The starting design was a 78-residue minibinder directed at the PTS EIIB type-2 domain-containing protein of Enterococcus.

Target sequence: MKKVNILCVCGAGLGTSLMAKMKVDKLLKEVGLKANVEATDAGSVRGQKVDLIVTTEAISKALGEVAGSKMVTVKNFADNAEFRNSVLPILNEFMEAGE

Starting design: SNLVTVLIVVMLDKETGEIKDVAAGAFKSLKEAKRDFRFIKKSLPDYEFKALFLLVSEKEAKRIKKNPRKYPGIILNQ

This is the structural model for those sequences.
């Protein structure tokens, strides 16, 4: 079984990326998906092969398409309901595809 | 100048004191790094945090961001 690799990238701030990582970790436990989750800055994304990038719209535009990676954007990472509604569906897709 | 500010954050379990995570980011200034650290503490109140603020070369900053857990002294901060 191949583990899902998730990268959280939230602008220039480490704090928002770490907050996003912790929130993704909670959702992963909720759905039962095994994944590696890392928080990093935008300059460190290129050259990494990941399955999912959780980021902002601004960073998504700066990155463009990242081959082999799905991308989800969140407007307010501190808003738990928005974060969950944006991220949970894609995690469920990975759970279902793992079969 | 080829120096940048690096924040290394150590996230600790409040009950056990064990390291739960270590992360690092680069910033234009110490002021921005400190603001980000305050945001981390405010956003994740269930954890204890320690920070290292470093003024290092861009090359060293890249090295630290790749594997912040290996920065000297991280294990000893218990």
């Amino acid at each position: 079984m191949k583990k899902v690799n998730i990268l959280c990238v939230c602008g220039a701030g480490l704090g928002t990326s770490l907050m996003a990582k912790m929130k993704v970790d909670k959702l992963l436990k909720e759905v039962g998906l095994k994944a590696n989750v890392e928080a990093t800055d935008a300059g460190s994304v290129r050259g990494q092969k990941v399955d999912l990038i959780v980021t902002t719209e601004a960073i998504s535009k700066a990155l463009g398409e990242v081959a082999g990676s799905k991308m989800v954007t969140v407007k307010n990472f501190a808003d738990n309901a928005e974060f969950r509604n944006s991220v949970l569906p894609i995690l469920n897709e990975f759970m279902e595809a793992g079969e | 100048s080829n120096l940048v500010t690096v924040l290394i954050v150590v996230m600790l379990d409040k009950e056990t004191g064990e390291i739960k995570d270590v992360a690092a980011g680069a910033f234009k200034s110490l002021k921005e790094a400190k603001r980000d650290f305050r945001f981390i503490k405010k956003s994740l109140p269930d954890y204890e945090f320690k920070a290292l603020f470093l003024l290092v070369s861009e090359k060293e900053a890249k090295r630290i961001k790749k594997n912040p857990r290996k920065y000297p002294g991280i294990i000893l901060n218990q």

All structures and binding outcomes described here were predicted by computation, and none was measured.

The binder sat over the target's G13–T16 loop and the adjoining helix. From its first two strands, L7, V9 and A23 met target L14, and M11 met target M22. In its first helix, D36 hydrogen-bonded to the backbone of target L14 and G15, while F39 and I40 covered target G15. Binder L44, in a loop, rested on target L18. Salt bridges joined binder D21 to target K21 and binder K65, in the second helix, to target D41.

## Trial 1: D21→N and I40→M

These replacements altered the binder's salt bridge to target K21 and one of its contacts with target G15. Of the starting design and the variant, neither was predicted to be the better binder, so the starting design stayed. N21 lay against target L18, and M40 reached target L14, G15 and L18. Either the bridge was worth little or the wider packing offset its loss.

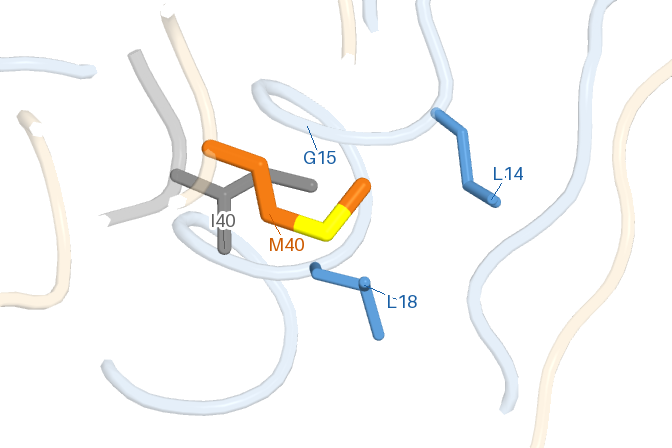
I40→M beside target L14, G15 and L18, with the old side chain gray, the new one orange and target residues blue. Each close-up shows one of several predicted models, with close polar atoms joined by dashes; the text goes by what most predictions agree on, which may be fewer bonds.

## Trial 2: A26→T and L44→Q

Binder A26, in the second strand, grazed target A12, and L44 rested on target L18. The computed verdict for binding was no change, and neither replacement was kept. T26 only brushed target D41, while Q44 settled against target M22. Glutamine, polar but uncharged, apparently could still supply a packing surface.

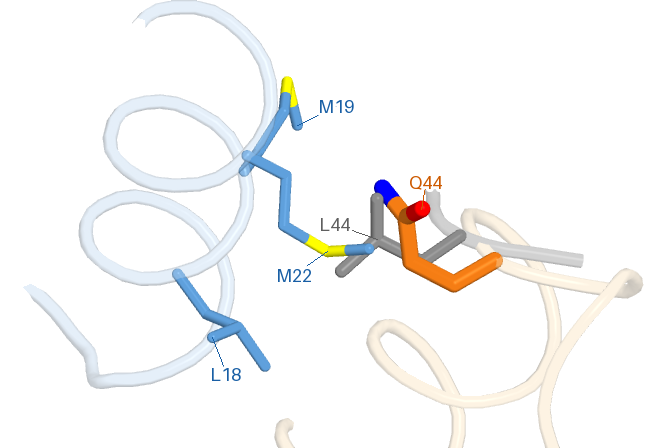
L44→Q with target L18, M19 and M22.

## Trial 3: K66→R and N77→A

Both binder residues lay in the second helix, without lasting contact with the target. With these replacements, the binder was expected to bind much as before, and they were set aside. R66 and A77 also stayed clear of the target, which probably explains the indifference.

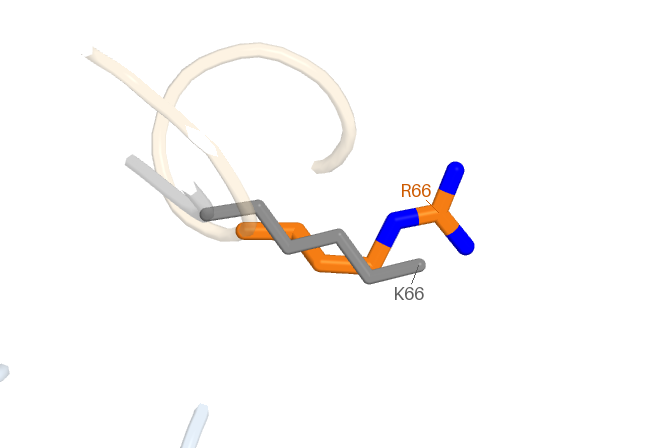
K66→R, with no target residue near enough to draw.

## Trial 4: F27→L and K65→G

Binder F27, in the second strand, lightly touched target A12 and L14, and K65 paired with target D41. What the replacements did was reduce predicted binding, and they were dropped. The variant could not be placed reliably on the target. Glycine removes the charge and tends to destabilize helices, although the loss of the aromatic ring may also have mattered.

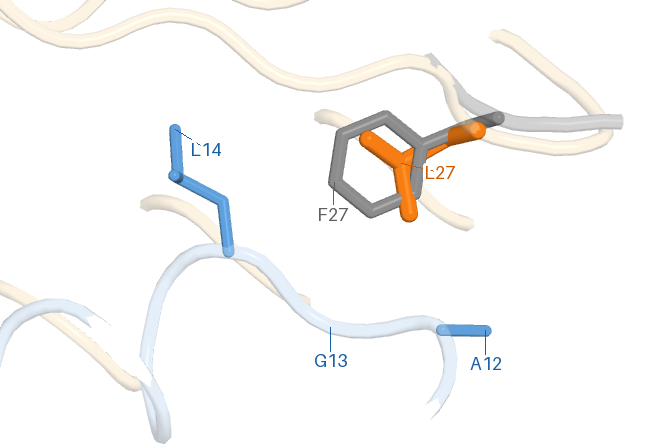
F27→L, overlaid on the earlier design's pose, with target A12, G13 and L14.

## Trial 5: M11→L and D21→A

Binder M11 leaned on target M22, and D21 bridged to target K21. The binder ended up binding better in the prediction, and this variant became the best design so far. L11 met target L18, and A21 nestled against target K21. Binder A23 also gained contact with target L18, and K65 drew against target D41. Closer nonpolar packing seemed to outweigh the salt bridge, though neither replacement could be credited alone.

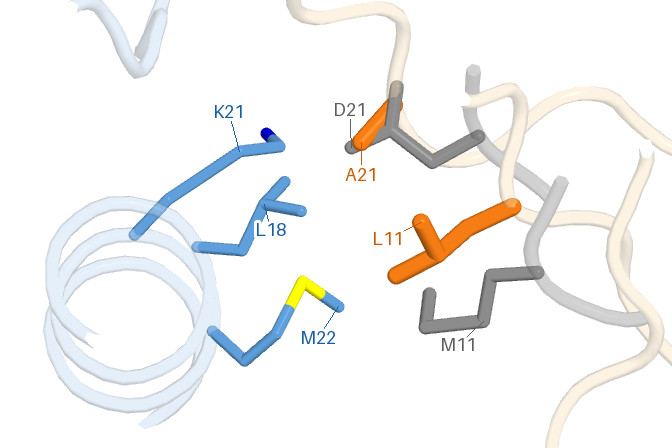
D21→A and M11→L with target L18, K21 and M22.

## Trial 6: A21→R and K65→Y

Binder A21 lay against target K21, while K65 still held target D41. The resulting variant was predicted to be a far looser binder than the best design so far, and was discarded. No dependable binding arrangement emerged. Arginine would bring bulk and positive charge beside a target lysine, and tyrosine cannot form a salt bridge with aspartate. Either could have been responsible.

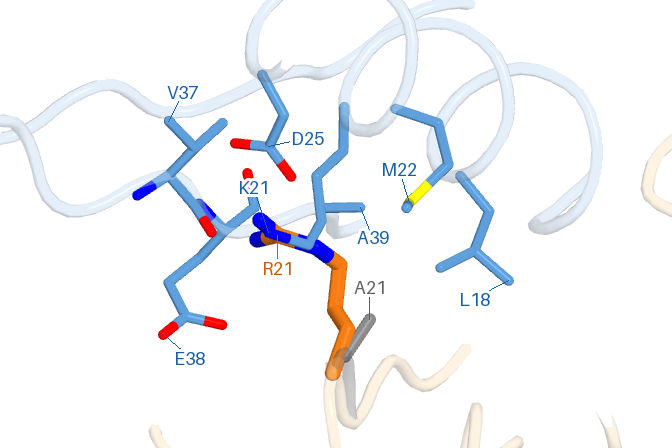
A21→R, overlaid on the earlier design's pose, with target L18, K21, M22, D25, V37, E38 and A39.

## Trial 7: P68→K and G73→K

Neither of these residues in the binder's second helix engaged the target consistently. Between the variant and the best design so far, the prediction favored neither, so the lysines were not retained. K68 formed a salt bridge with target E38, while K73 found no partner. Binder F27 gained contact with target G13, but K65 lost its close packing against target D41, so the changes may have cancelled.

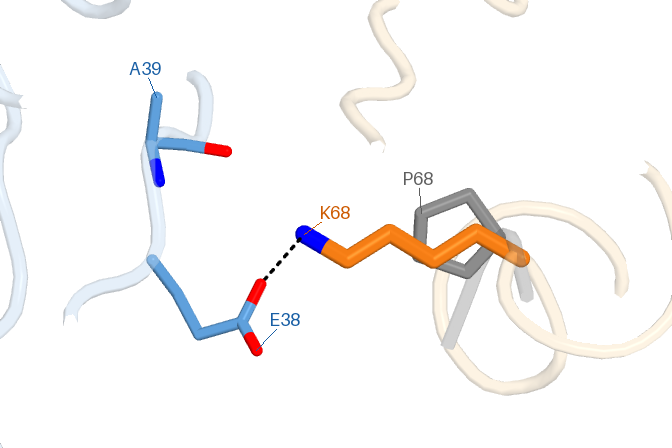
P68→K with target E38 and A39.

## Trial 8: D36→A and R69→K

Binder D36 lay against target G13 and L14 and hydrogen-bonded to the backbone of target L14 and G15. R69, in the second helix, skimmed target E38. The predicted verdict was impairment, and the pair was rejected. Neither new residue held a contact, and binder K65 again lost its packing against target D41. Alanine's side chain cannot accept hydrogen bonds from backbone amides, which was the likeliest cost.

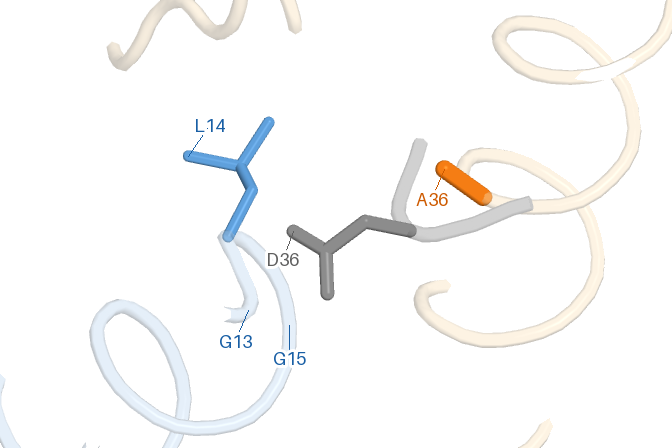
D36→A with target G13, L14 and G15.

## Trial 9: D36→S and L44→K

Binder D36 gripped the target's loop, and L44 by now rested on target M22. With these replacements, the binder was expected to bind far less avidly, and they were not kept. Its position on the target became uncertain. Serine can hydrogen-bond but is shorter than aspartate, while lysine put a charge beside a nonpolar patch. This trial could not separate the two effects.

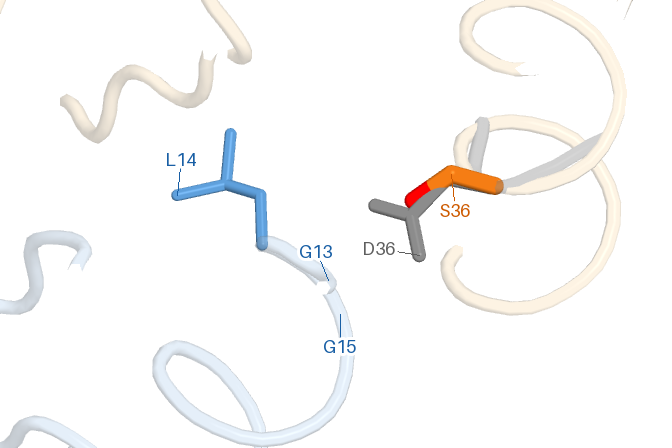
D36→S, overlaid on the earlier design's pose, with target G13, L14 and G15.

## Trial 10: D36→Y and R69→S

These replacements again altered the binder's hydrogen-bond partner for the target loop and its faint contact with target E38. They sharply reduced predicted binding and were abandoned. No trustworthy complex was obtained. Tyrosine was probably too large to sit against the loop backbone, though a contribution from S69 could not be excluded.

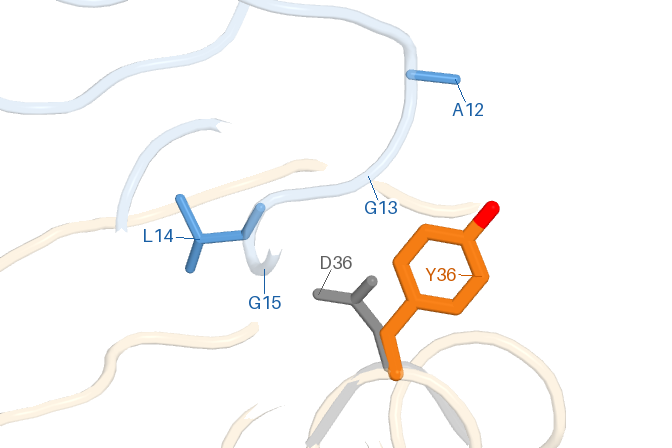
D36→Y, overlaid on the earlier design's pose, with target A12, G13, L14 and G15.

## Trial 11: L7→E and K66→R

Binder L7, in the first strand, touched target L14, whereas K66 had no regular partner. The binder ended up binding much worse in the prediction, with no well-defined placement, and the variant was dropped. Because K66→R had been tolerated in trial 3, suspicion fell on the glutamate. A charge in this nonpolar setting could disturb both the interface and the binder's own fold.

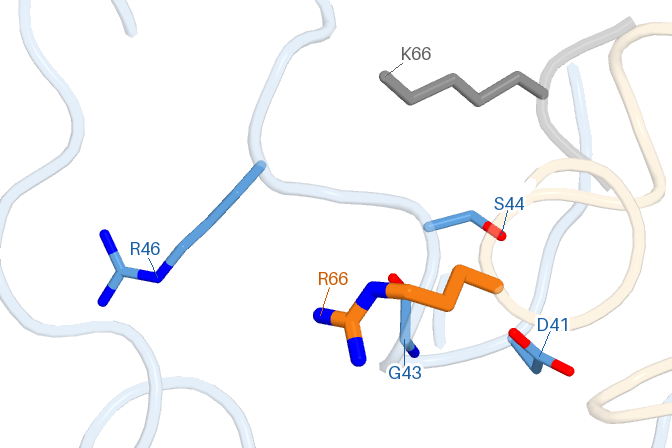
K66→R, overlaid on the earlier design's pose, with target D41, G43, S44 and R46.

## Trial 12: L12→R and G25→A

Binder L12, in the first strand, made no lasting target contact, and G25, in the second, just reached target L14 and D41. The variant was predicted to be a tighter binder and became the best design so far. R12 remained out of contact, but A25 fitted against target G13, L14 and D41, suggesting that its methyl group filled a gap.

Binder F27 also met target G13, and K65 hydrogen-bonded to target S44. In exchange, binder A23, D36 and L44 lost packing against target L18, L14 and M22, respectively.

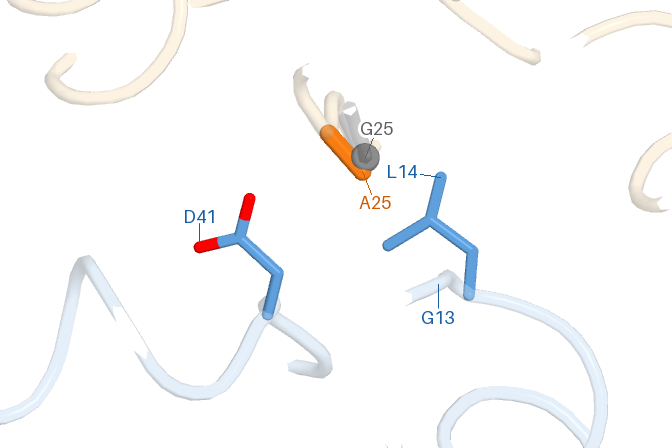
G25→A with target G13, L14 and D41.

## Trial 13: D36→S and I40→A

Binder D36 still made its hydrogen bonds to the target loop, and I40 now lay against target L14 and L18. Neither the variant nor the best design so far was the better predicted binder, so the replacements were not adopted. S36 kept the hydrogen bond to target L14, while A40 only grazed target G15 and L18. Binder L11 and K65 gained packing against target M22 and D41, perhaps compensating. Serine's acceptability here pointed toward L44→K as the problem in trial 9, although the surrounding sequence differed.

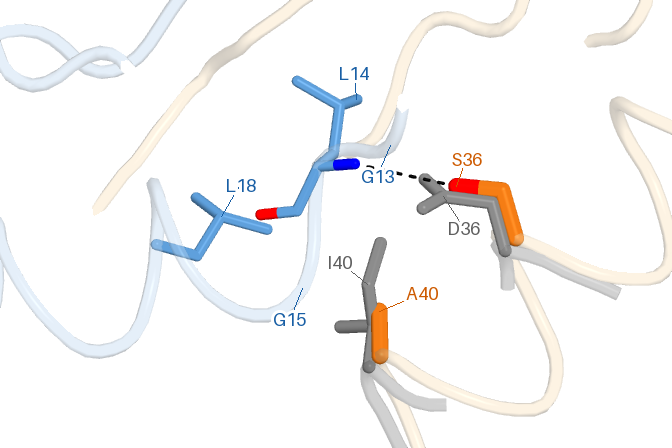
D36→S and I40→A with target G13, L14, G15 and L18.

## Trial 14: A21→D and F39→M

Binder A21 touched target K21, and F39 covered target G15. The computed verdict was severe impairment, and the pair was discarded. The variant had no reliable placement, and the earlier contacts did not explain why, since aspartate had formed a salt bridge here in the starting design. It may have suited the altered interface less well, or flexible methionine may have covered the loop poorly.

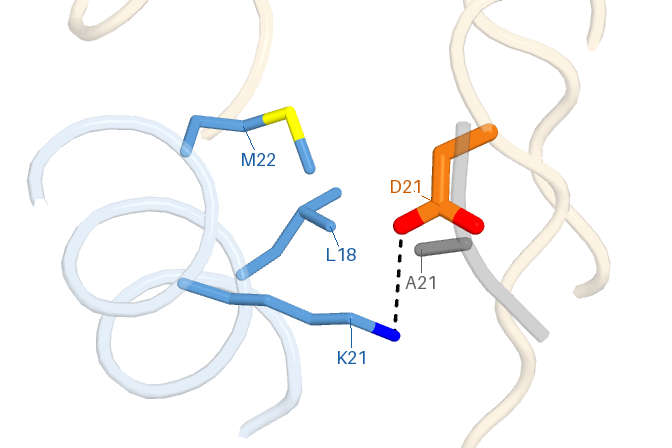
A21→D with target L18, K21 and M22.

## Trial 15: A26→S and P68→K

Binder A26 now made a backbone hydrogen bond with target D41, while P68 had no steady partner. With these replacements, the binder was expected to bind more avidly, and both were carried forward. S26 preserved the hydrogen bond. K68 only brushed target E38, but neighboring binder R69 formed a salt bridge with it. Removing proline may have helped position the helix, yet P68→K had brought no net gain in trial 7, so the credit remained uncertain.

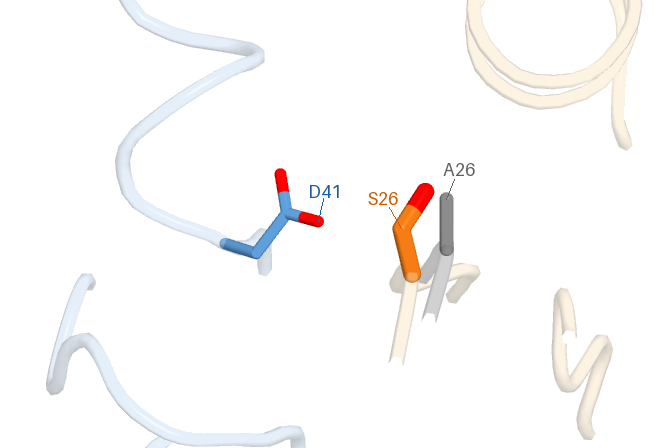
A26→S with target D41.

## Trial 16: V22→L and Y47→F

Binder V22, in the second strand, skimmed target E38, and Y47, in the third, leaned on target M22. The replacements left predicted binding about as it was and were not kept. Both new residues preserved those contacts, although binder R69 lost its bridge to target E38. The ring at position 47 apparently mattered more than its hydroxyl group.

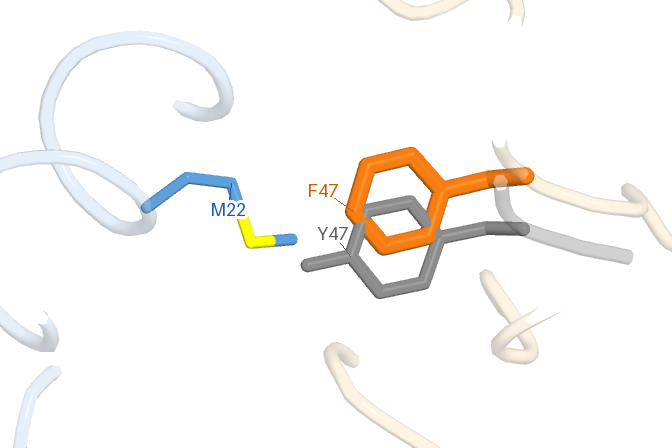
Y47→F with target M22.

## Trial 17: F39→L and P72→K

Binder F39 lay over target G15 and M19, and P72, in the second helix, had no persistent contact. The binder ended up binding better in the prediction, and both replacements were retained. L39 kept only the contact with target G15, while K72 stayed clear. Binder L44 now reached target M19, and binder K20 traded a backbone hydrogen bond with target K21 for packing against target M22. The smaller leucine may have let its neighbors settle, but losing the proline could also have helped.

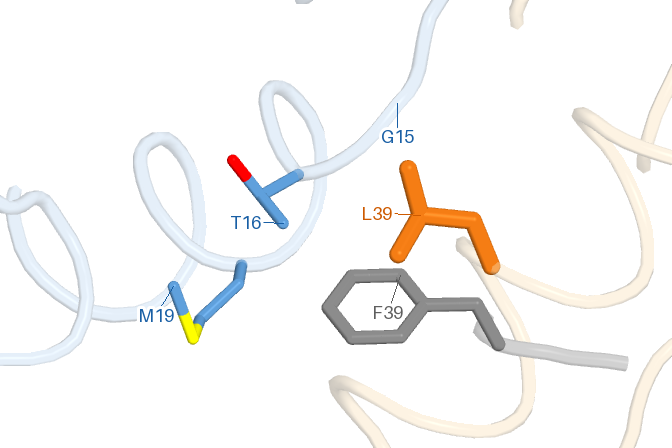
F39→L with target G15, T16 and M19.

## What this target wants

The best design overall came from trial 17 and carried M11→L, L12→R, D21→A, G25→A, A26→S, F39→L, P68→K and P72→K. It was predicted to bind far better than the starting design, with a confidently modelled interface.

Final design: SNLVTVLIVVLRDKETGEIKAVAAASFKSLKEAKRDFRLIKKSLPDYEFKALFLLVSEKEAKRIKKNKRKYKGIILNQ

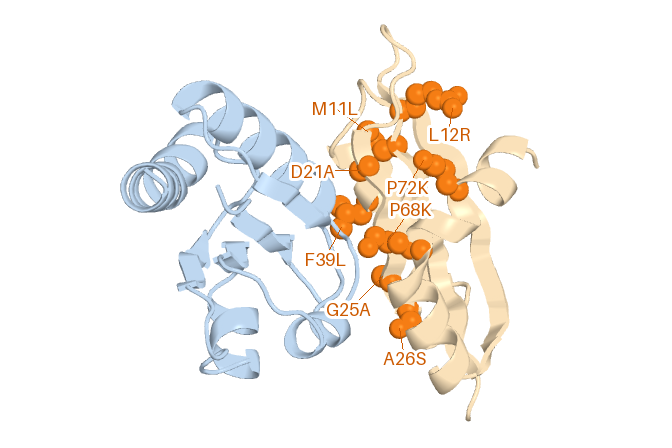
The final complex, with the target pale blue, the binder pale orange and side chains that differ from the start as orange spheres.

The predictions favored a close, mostly nonpolar fit around the target's G13–G15 loop, provided by small binder residues A23 and A25 together with F27, L39 and I40. They also favored a compact hydrogen-bond acceptor at binder position 36, where aspartate served throughout and serine sufficed in one setting. Along the target's helix, L18, M19 and M22 were covered largely by binder L11, L44 and Y47, while little A21 fitted against target K21.

The target's acidic residues were matched by positive side chains. Binder K65 paired with target D41, which also made a backbone hydrogen bond with binder S26, and binder K68 and R69 both bridged to target E38 in the final model.

Since replacements were always tested in pairs, the cautions are inferences. The predictions argued against charges at binder positions 7 and 44, a return to charge at 21, alanine or a bulky ring at 36, methionine at 39, and giving up the lysine at 65.